# Mutating a nanobody against a bacterial stabilization protein

A tyrosine near the N-terminus of the target, a bacterial stabilization protein, offered a binder both a ring to pack against and a strand backbone to hydrogen-bond with. Basic residues lay along its strand, and nearby helices presented leucines and glutamines.

Target sequence: MKLRYTLPALADLDSILTYVAEASPRGAARVQQRIQHVIDLLLTHPEIGLRTDDPDIRRLTTTPYPFLVFYEIGNEEIIIHAIRHGARDPGGMPGSHGSI

Starting nanobody: QVQLVESGGGLAKPGGSLRLSCVATGTDLKYYDAGWYRQAPGKDRELVAEITIFGITKYADSVKGRFTISRDDAKNAVYLQMSDLKSEDTAVYYCNIDLVVIDESYTGPDDYWGQGTRVTVSS

Structure prediction before any mutation:
Amino acid sequence: MKLRYTLPALADLDSILTYVAEASPRGAARVQQRIQHVIDLLLTHPEIGLRTDDPDIRRLTTTPYPFLVFYEIGNEEIIIHAIRHGARDPGGMPGSHGSI
Amino acid sequence: QVQLVESGGGLAKPGGSLRLSCVATGTDLKYYDAGWYRQAPGKDRELVAEITIFGITKYADSVKGRFTISRDDAKNAVYLQMSDLKSEDTAVYYCNIDLVVIDESYTGPDDYWGQGTRVTVSS
């Protein structure tokens, strides 16, 4: 099982970490480590995320942080599609109906 | 063409230090996980250290606490700082990068290797 990112997902991560780092460089490091840990769990437990309205997309929360990781279970790979703040733009999230 | 050029190898005494560098050309390193591997004569190639696109590091037990991997995506480079060198660290060291980005138009290999840089630690 291999981990892959879309370009939008990498841009999302960069934006999140830049925003957090402006207030707290150590906070940005902690957020990055937690997001990576959550993503690594998908390599061994790909079905732990909640299903979205898009049948190909699941979402997983980065507790205690409010970020959502949107991903797809592909053929021998996990594809990270987006990483979004749960309150920022619920209607713009993959497979979202605005419930966040 | 993607190329990896390693440098910084050479002769060291036990307890000494060396800094290996790997410069990538023909691509943006920020799209790759990176690592250093080594191969001693008569042995299989083994992982030494790796660093993700997030900057998260992992080390072989034999080098933990002595070696530090880092990356500078602005310089398109990966580094291995080796300290407290031992004769067991004698090997050819190889840089590796592994593509983590999905691009449907890309038809090249997912990973690349440098040609290696020799490190010799003589007691």
């Amino acid at each position: 099982m291999k981990l892959r990112y879309t370009l939008p997902a990498l841009a999302d991560l960069d934006s999140i970490l830049t925003y957090v780092a402006e207030a707290s460089p150590r906070g940005a490091a902690r957020v990055q480590q937690r997001i990576q840990h959550v993503i690594d769990l998908l390599l061994t437990h790909p079905e732990i995320g909640l299903r979205t309205d898009d049948p190909d997309i699941r979402r997983l929360t980065t507790t205690p942080y409010p970020f959502l990781v949107f991903y797809e279970i592909g053929n021998e790979e996990i594809i990270i599609h987006a990483i979004r703040h749960g309150a920022r733009d619920p209607g713009g999230m993959p497979g979202s109906h605005g419930s966040i | 063409q993607v190329q990896l050029v390693e440098s910084g190898g050479g002769l060291a005494k036990p307890g000494g230090s060396l800094r290996l560098s790997c410069v990538a050309t023909g691509t943006d390193l920020k799209y790759y996980d990176a690592g250093w591997y080594r191969q001693a004569p008569g042995k299989d190639r083994e992982l030494v250290a790796e660093i993700t696109i997030f900057g998260i590091t992992k080390y072989a037990d034999s080098v933990k606490g002595r070696f530090t991997i880092s990356r500078d995506d602005a310089k398109n480079a990966v580094y291995l700082q080796m300290s407290d060198l031992k004769s067991e660290d004698t090997a050819v060291y190889y840089c590796n990068i592994d593509l983590v980005v999905i691009d449907e138009s890309y038809t090249g290999p997912d990973d690349y290797w440098g040609q290696g840089t020799r490190v010799t630690v003589s007691s």

All structures and outcomes here were computed, and no affinity was measured. Numbering is sequential along each chain and follows no antibody scheme. Each round mutated the incumbent, the best nanobody design so far.

## CDR3 along the strand, CDR2 against the helices

Round 1 made L99F in CDR3, where the leucine had a backbone hydrogen bond with target R4. The predicted affinity was flat, and the starting design stayed. F99 kept that bond, which plausibly depended little on its side chain. Binder D110 lost its salt bridge to target K2 at no evident cost.

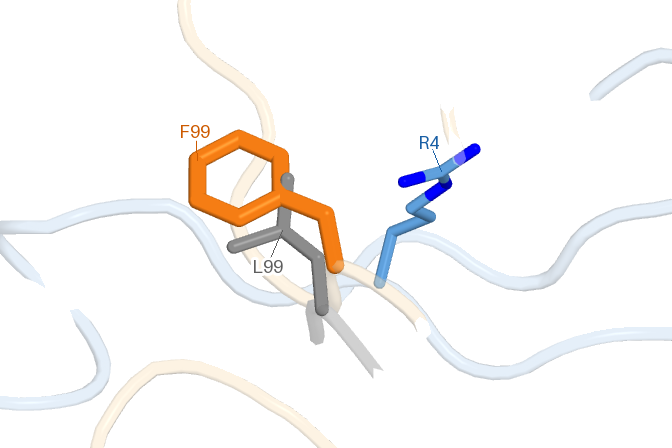
L99F beside target R4, with the old side chain gray, the new one orange and target residues blue. Here and below, any dashes link polar atoms that lie close in one sampled model; the discussion ignores those that don't recur across predictions.

Round 2 combined I53D+G55A+L99Y. In CDR2, I53 had rested against target Y5 and G55 had no regular partner, while L99 bonded to target R4. The takeaway was that predicted binding deteriorated sharply, and the set was dropped. No reliable pose emerged. A charge in place of a hydrophobic contact was a plausible cause, but the three mutations were not separated.

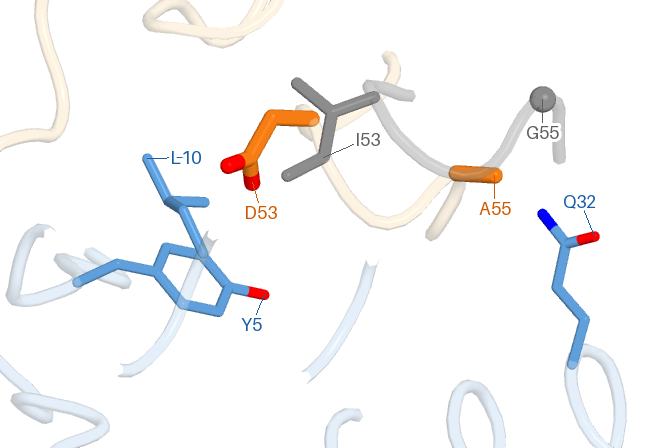
I53D and G55A with target Y5, L10 and Q32.

Round 3 tried V100M in CDR3. The valine had packed against target Y5 and paired with its backbone. Introducing methionine left predicted binding intact, and valine was retained. M100 preserved both interactions and also reached target L3, an extra contact that apparently added little.

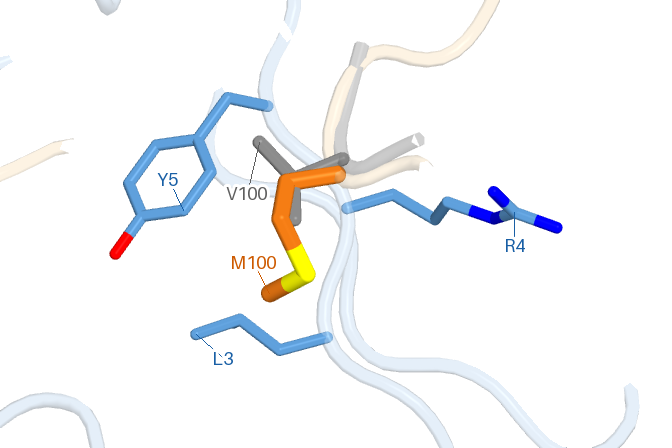
V100M alongside target L3, R4 and Y5.

Round 4 made I56V, shortening a CDR2 side chain that lay against target Q36. Versus the incumbent, the variant was predicted to bind about equally well and was not adopted. Valine still touched Q36, suggesting that the missing methyl group was dispensable.

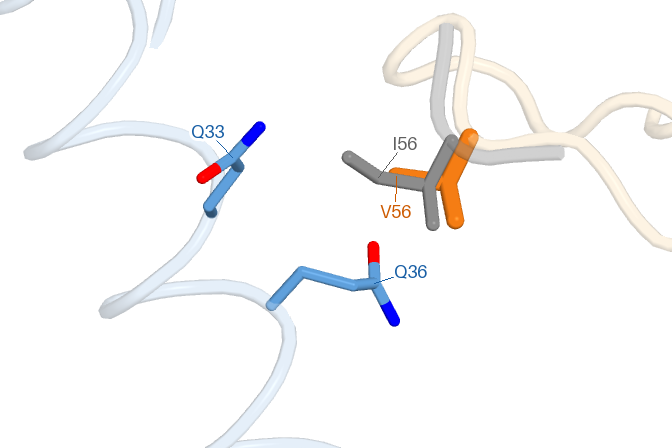
I56V near target Q33 and Q36.

Round 5 tested D98S at a CDR3 aspartate that formed a salt bridge with target K2. The mutation yielded a modelled binder equivalent to the incumbent, so D98 stayed. Serine hydrogen-bonded to the same lysine, perhaps compensating for the lost charge pair.

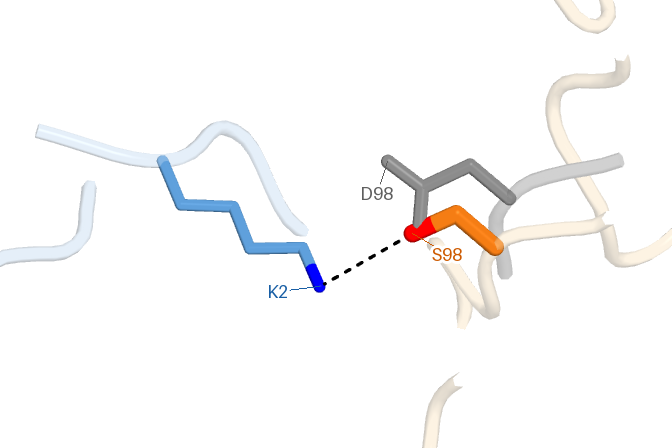
D98S facing target K2.

Round 6 made L99P, again at the backbone bond to target R4. Predicted affinity went down, and proline was rejected. The complex could not be placed with confidence. Proline lacks an amide hydrogen and restricts the main chain, either of which could have disturbed bonding along the target strand.

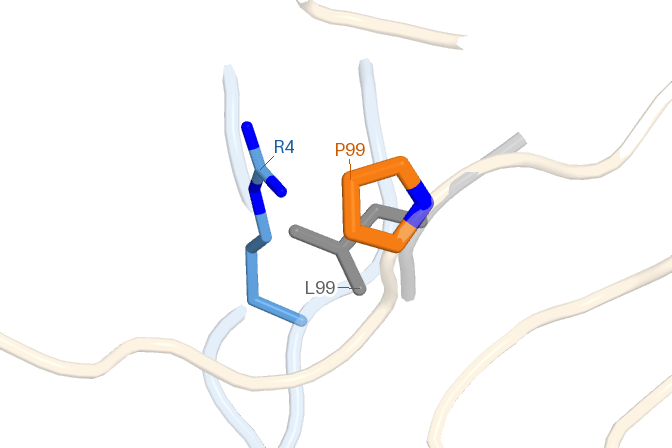
L99P next to target R4.

## CDR2 and the helical face around target Q36

Round 7 combined F54A+I56K+T57K. F54 had contacted target Y5, L13 and Q36, with a backbone hydrogen bond to target Q32. Binder I56 had touched target Q36, and binder T57 had no persistent contact. The upshot was a large deterioration in predicted binding, and the set was discarded. No dependable pose remained. Removing a large hydrophobic ring may have hurt, though the two new positive charges could also have contributed.

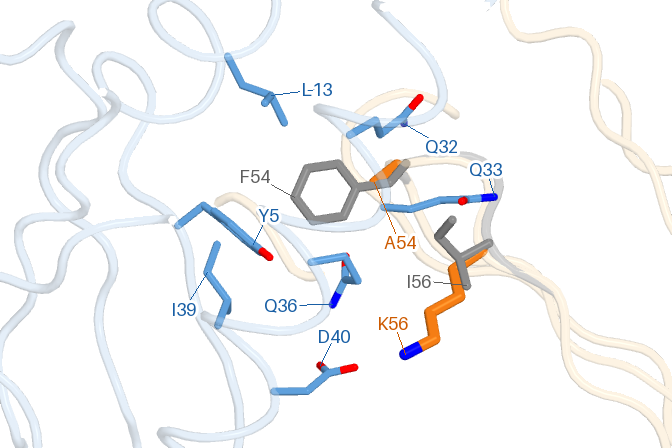
F54A and I56K laid onto the earlier design's pose, near target residues including Y5, L13, Q32 and Q36.

Round 8 made F54M alone, replacing the ring that lay against target Y5, L13 and Q36. Introducing it raised predicted binding, and the variant became the incumbent. M54 gave up target Y5 but packed against L13, Q32 and Q36, keeping the backbone bond to Q32. A flexible hydrophobic chain probably fitted between the helices better than a rigid ring.

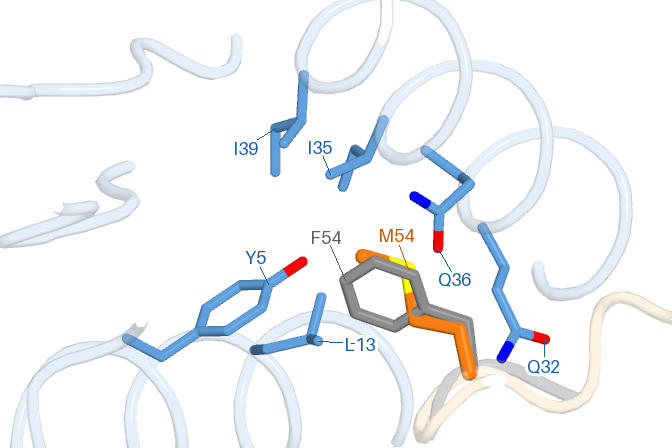
F54M among target Y5, L13, Q32, I35, Q36 and I39.

Round 9 tried T52N at a CDR2 threonine that only grazed target Q36. Versus the incumbent, it was predicted to bind better and was carried forward with M54. N52 formed a hydrogen bond to Q36. Asparagine's polar group extends farther than threonine's, which likely brought it within range of the glutamine amide.

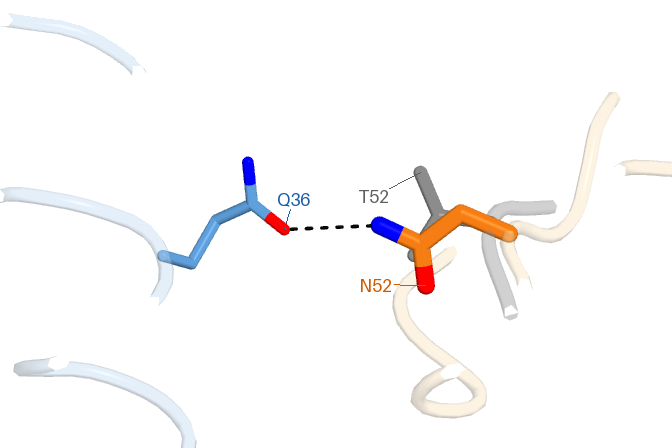
T52N beside target Q36.

Round 10 followed with N52G, at the residue now bonded to target Q36. This yielded a looser predicted binder, and N52 stayed. Glycine made no lasting contact, supporting the inference that the asparagine's hydrogen bond was useful.

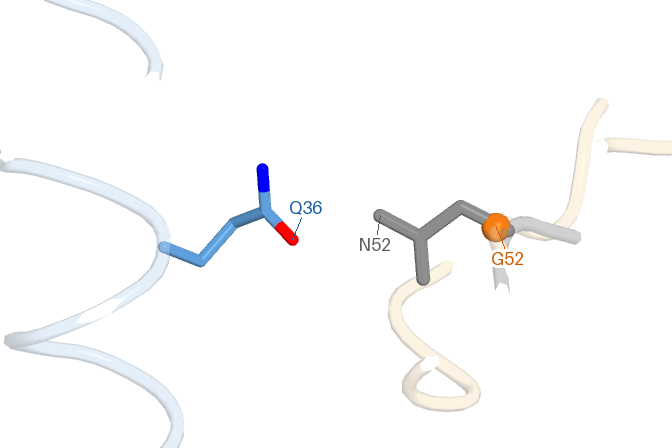
N52G beside target Q36.

## Around target Y5 and its basic neighbours

Round 11 made I53P, where isoleucine packed against target Y5. Predicted affinity dropped steeply, and the incumbent stood. P53 touched target L10 instead. Losing the tyrosine contact, constraining the CDR2 backbone, or both could explain the drop.

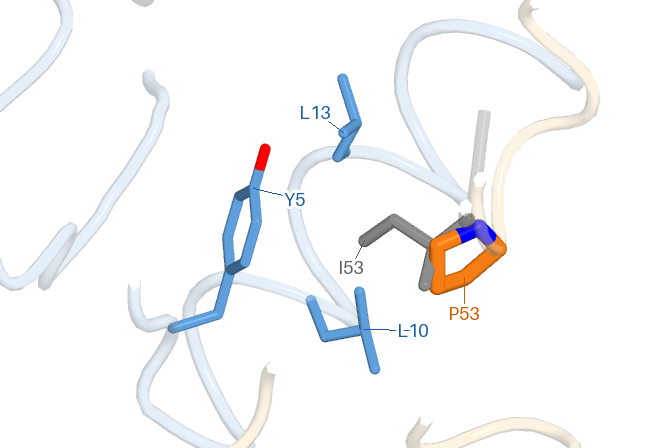
I53P with target Y5, L10 and L13.

Round 12 tested D110P in CDR3, where the aspartate formed salt bridges with target K2 and R4. The takeaway was weaker computed binding, so D110 was kept. Proline lost both bridges and merely brushed K2. The missing negative charge was a likely cause, although proline might also have altered the loop.

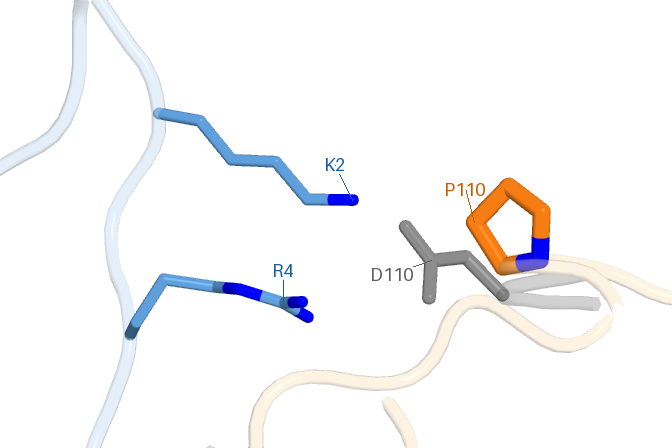
D110P opposite target K2 and R4.

Round 13 made V100F at the valine that met target Y5 through both side chain and backbone. Introducing phenylalanine greatly lowered predicted binding, and it was rejected. No trustworthy pose was found. Since methionine had been tolerated earlier, a broad, rigid ring may have been too hard to accommodate beside the paired backbones.

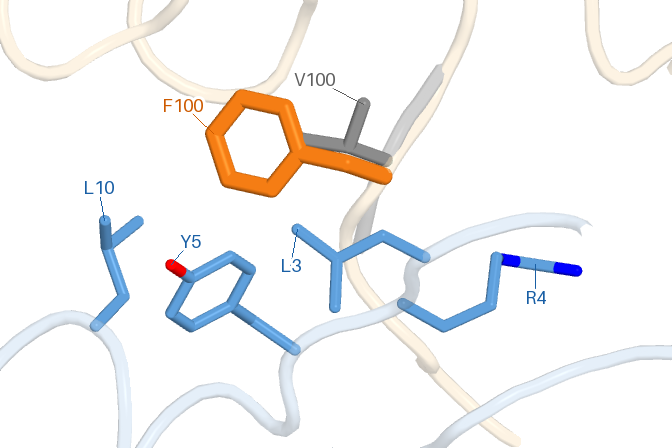
V100F with target L3, R4, Y5 and L10.

Round 14 changed all three loops with Y31V+I56S+I102M. In the incumbent, Y31 of CDR1 touched target L7 and L10, and I56 touched target Q32 and Q36. Binder I102 packed against target R4 and I79 and paired with the backbone of target Y5. Together the mutations yielded a far looser predicted binder, and none was kept. Their positions lost contact with target L7, Q32 and R4, respectively, while the backbone bond survived. Thinner packing at several places may have added up, but no single mutation could be blamed.

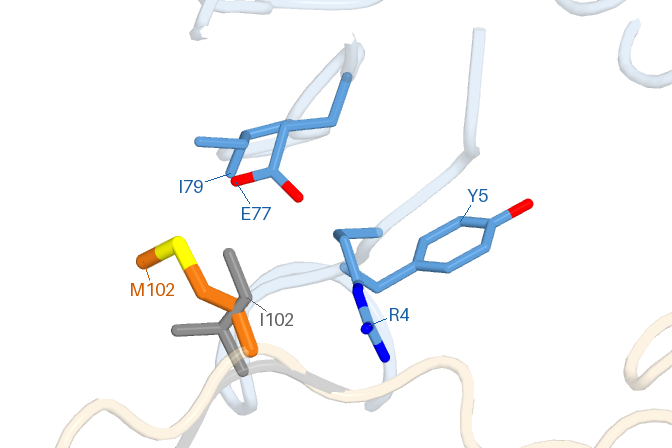
I102M with target R4, Y5, E77 and I79.

Round 15 combined I53V+L99R+D103S. I53 had leaned on target Y5, L99 had its backbone bond to target R4, and D103 in CDR3 had no stable contact. Versus the incumbent, the variant was predicted to bind better, and all three mutations were carried forward. V53 touched both target Y5 and L10, while binder V101 lost its contact with that leucine. R99 kept the backbone bond, and S103 remained unengaged. Repacking around position 53 might have helped, but the contacts did not establish which mutation mattered.

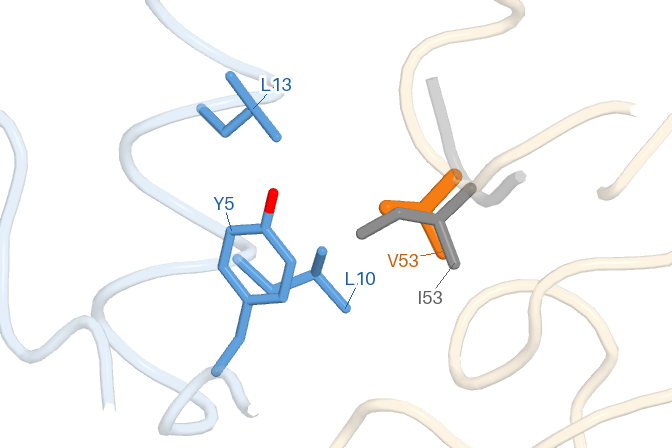
I53V with target Y5, L10 and L13.

Round 16 tried D110L at an aspartate whose only salt bridge was now to target R4. Predicted affinity fell, and the mutation was dropped. Leucine scarcely reached the arginine, and binder I102 lost contact with target T6. Binder D98 picked up a bridge to target R4, apparently without making up the loss. Both uncharged replacements of D110 thus pointed to the value of its carboxylate.

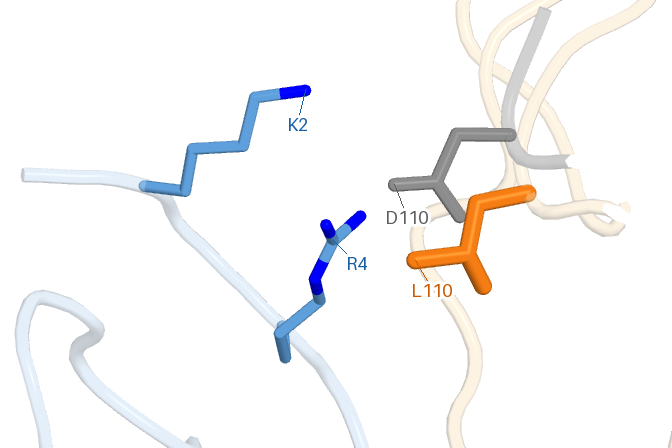
D110L opposite target K2 and R4.

## The glutamine patch and the middle of CDR3

Round 17 made I56Y, where isoleucine by then lay across target Q32, Q33 and Q36. The result was an improvement in predicted binding, and Y56 joined the incumbent. Tyrosine packed against target Q32 and Q36, and binder R99 gained a backbone hydrogen bond to target K2. The flat ring may have suited the glutamine amides, or a small shift of the whole binder may have helped along the strand.

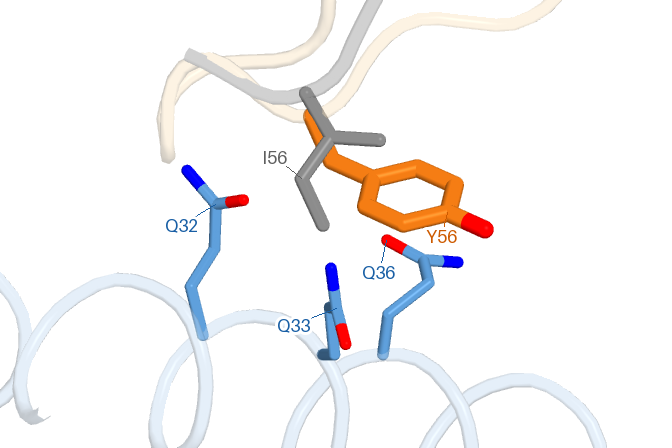
I56Y against target Q32, Q33 and Q36.

Round 18 tested I102A. The isoleucine had contacted target R4, T6 and I79 and bonded to the backbone of target Y5. Introducing alanine left modelled binding about the same, and I102 was retained. A102 lost the contacts with target T6 and I79 but kept R4 and the backbone bond, suggesting that main-chain pairing mattered more here than bulk.

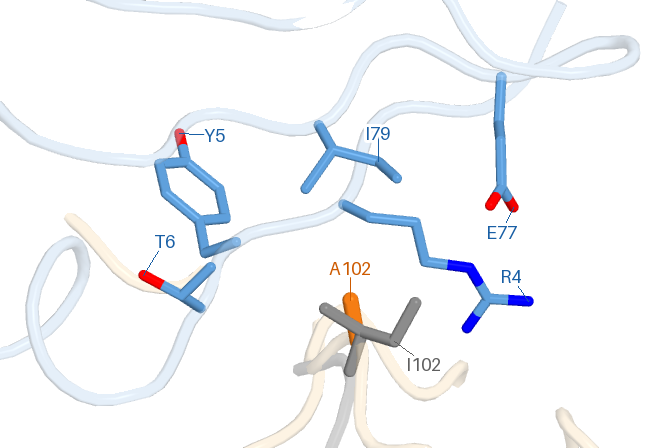
I102A with target R4, Y5, T6, E77 and I79.

Round 19 made E104D at a CDR3 glutamate with no consistent target partner. It yielded a predicted equivalent of the incumbent and was not adopted. D104 likewise stayed out of contact, as might be expected for a shorter chain with the same charge. Binder Y56 gained a contact with target Q33 without evident benefit.

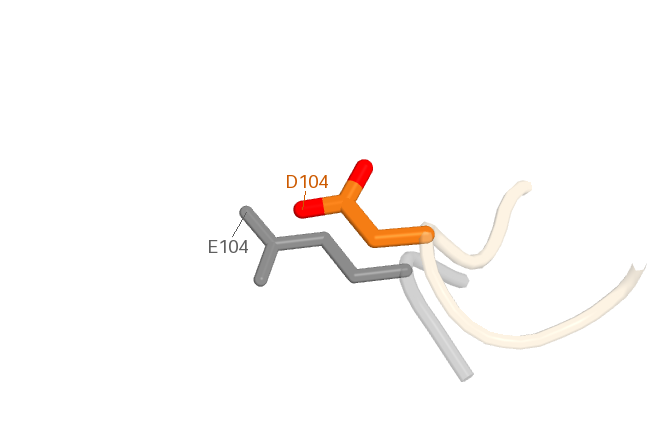
E104D, with no target residue close enough to be drawn.

## The whole interface

The best design was the one from round 17, carrying T52N+I53V+F54M+I56Y+L99R+D103S. It was predicted to bind far better than the starting nanobody, and its interface was modelled with confidence.

Final sequence: QVQLVESGGGLAKPGGSLRLSCVATGTDLKYYDAGWYRQAPGKDRELVAEINVMGYTKYADSVKGRFTISRDDAKNAVYLQMSDLKSEDTAVYYCNIDRVVISESYTGPDDYWGQGTRVTVSS

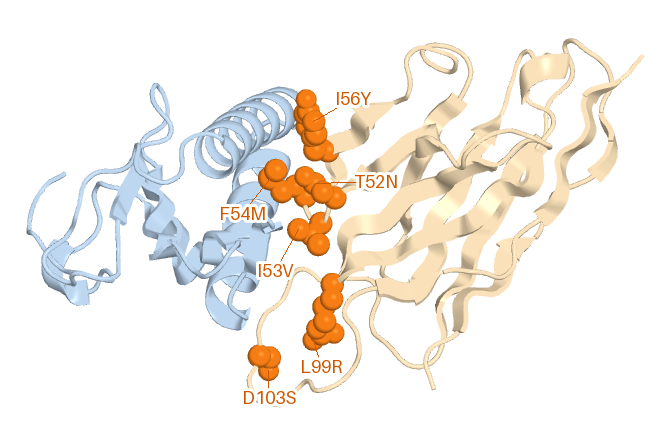
The final complex, with the target pale blue, the binder pale orange and side chains that differ from the start as orange spheres.

On the helical face, the predictions favored a flexible hydrophobic residue at binder position 54, where methionine ultimately touched target L13, L17, Q32, I35 and Q36. They also favored asparagine at 52 to hydrogen-bond with target Q36, and tyrosine at 56 to lie against the glutamines. An aliphatic residue at 53 suited target Y5, although valine's own contribution was never isolated. Binder Y31 covered target L7 and L10 and was changed only in combination.

Along the strand, the predictions favored preserving the backbone bonds at binder positions 99, 100 and 102, with an acidic residue at 110 facing target R4. Side chains at 98, 99 and 102 had some latitude, and either valine or methionine served at 100. The changes to avoid, by the same predictions, were proline at 53 or 99, glycine at 52, phenylalanine at 100 and loss of the negative charge at 110.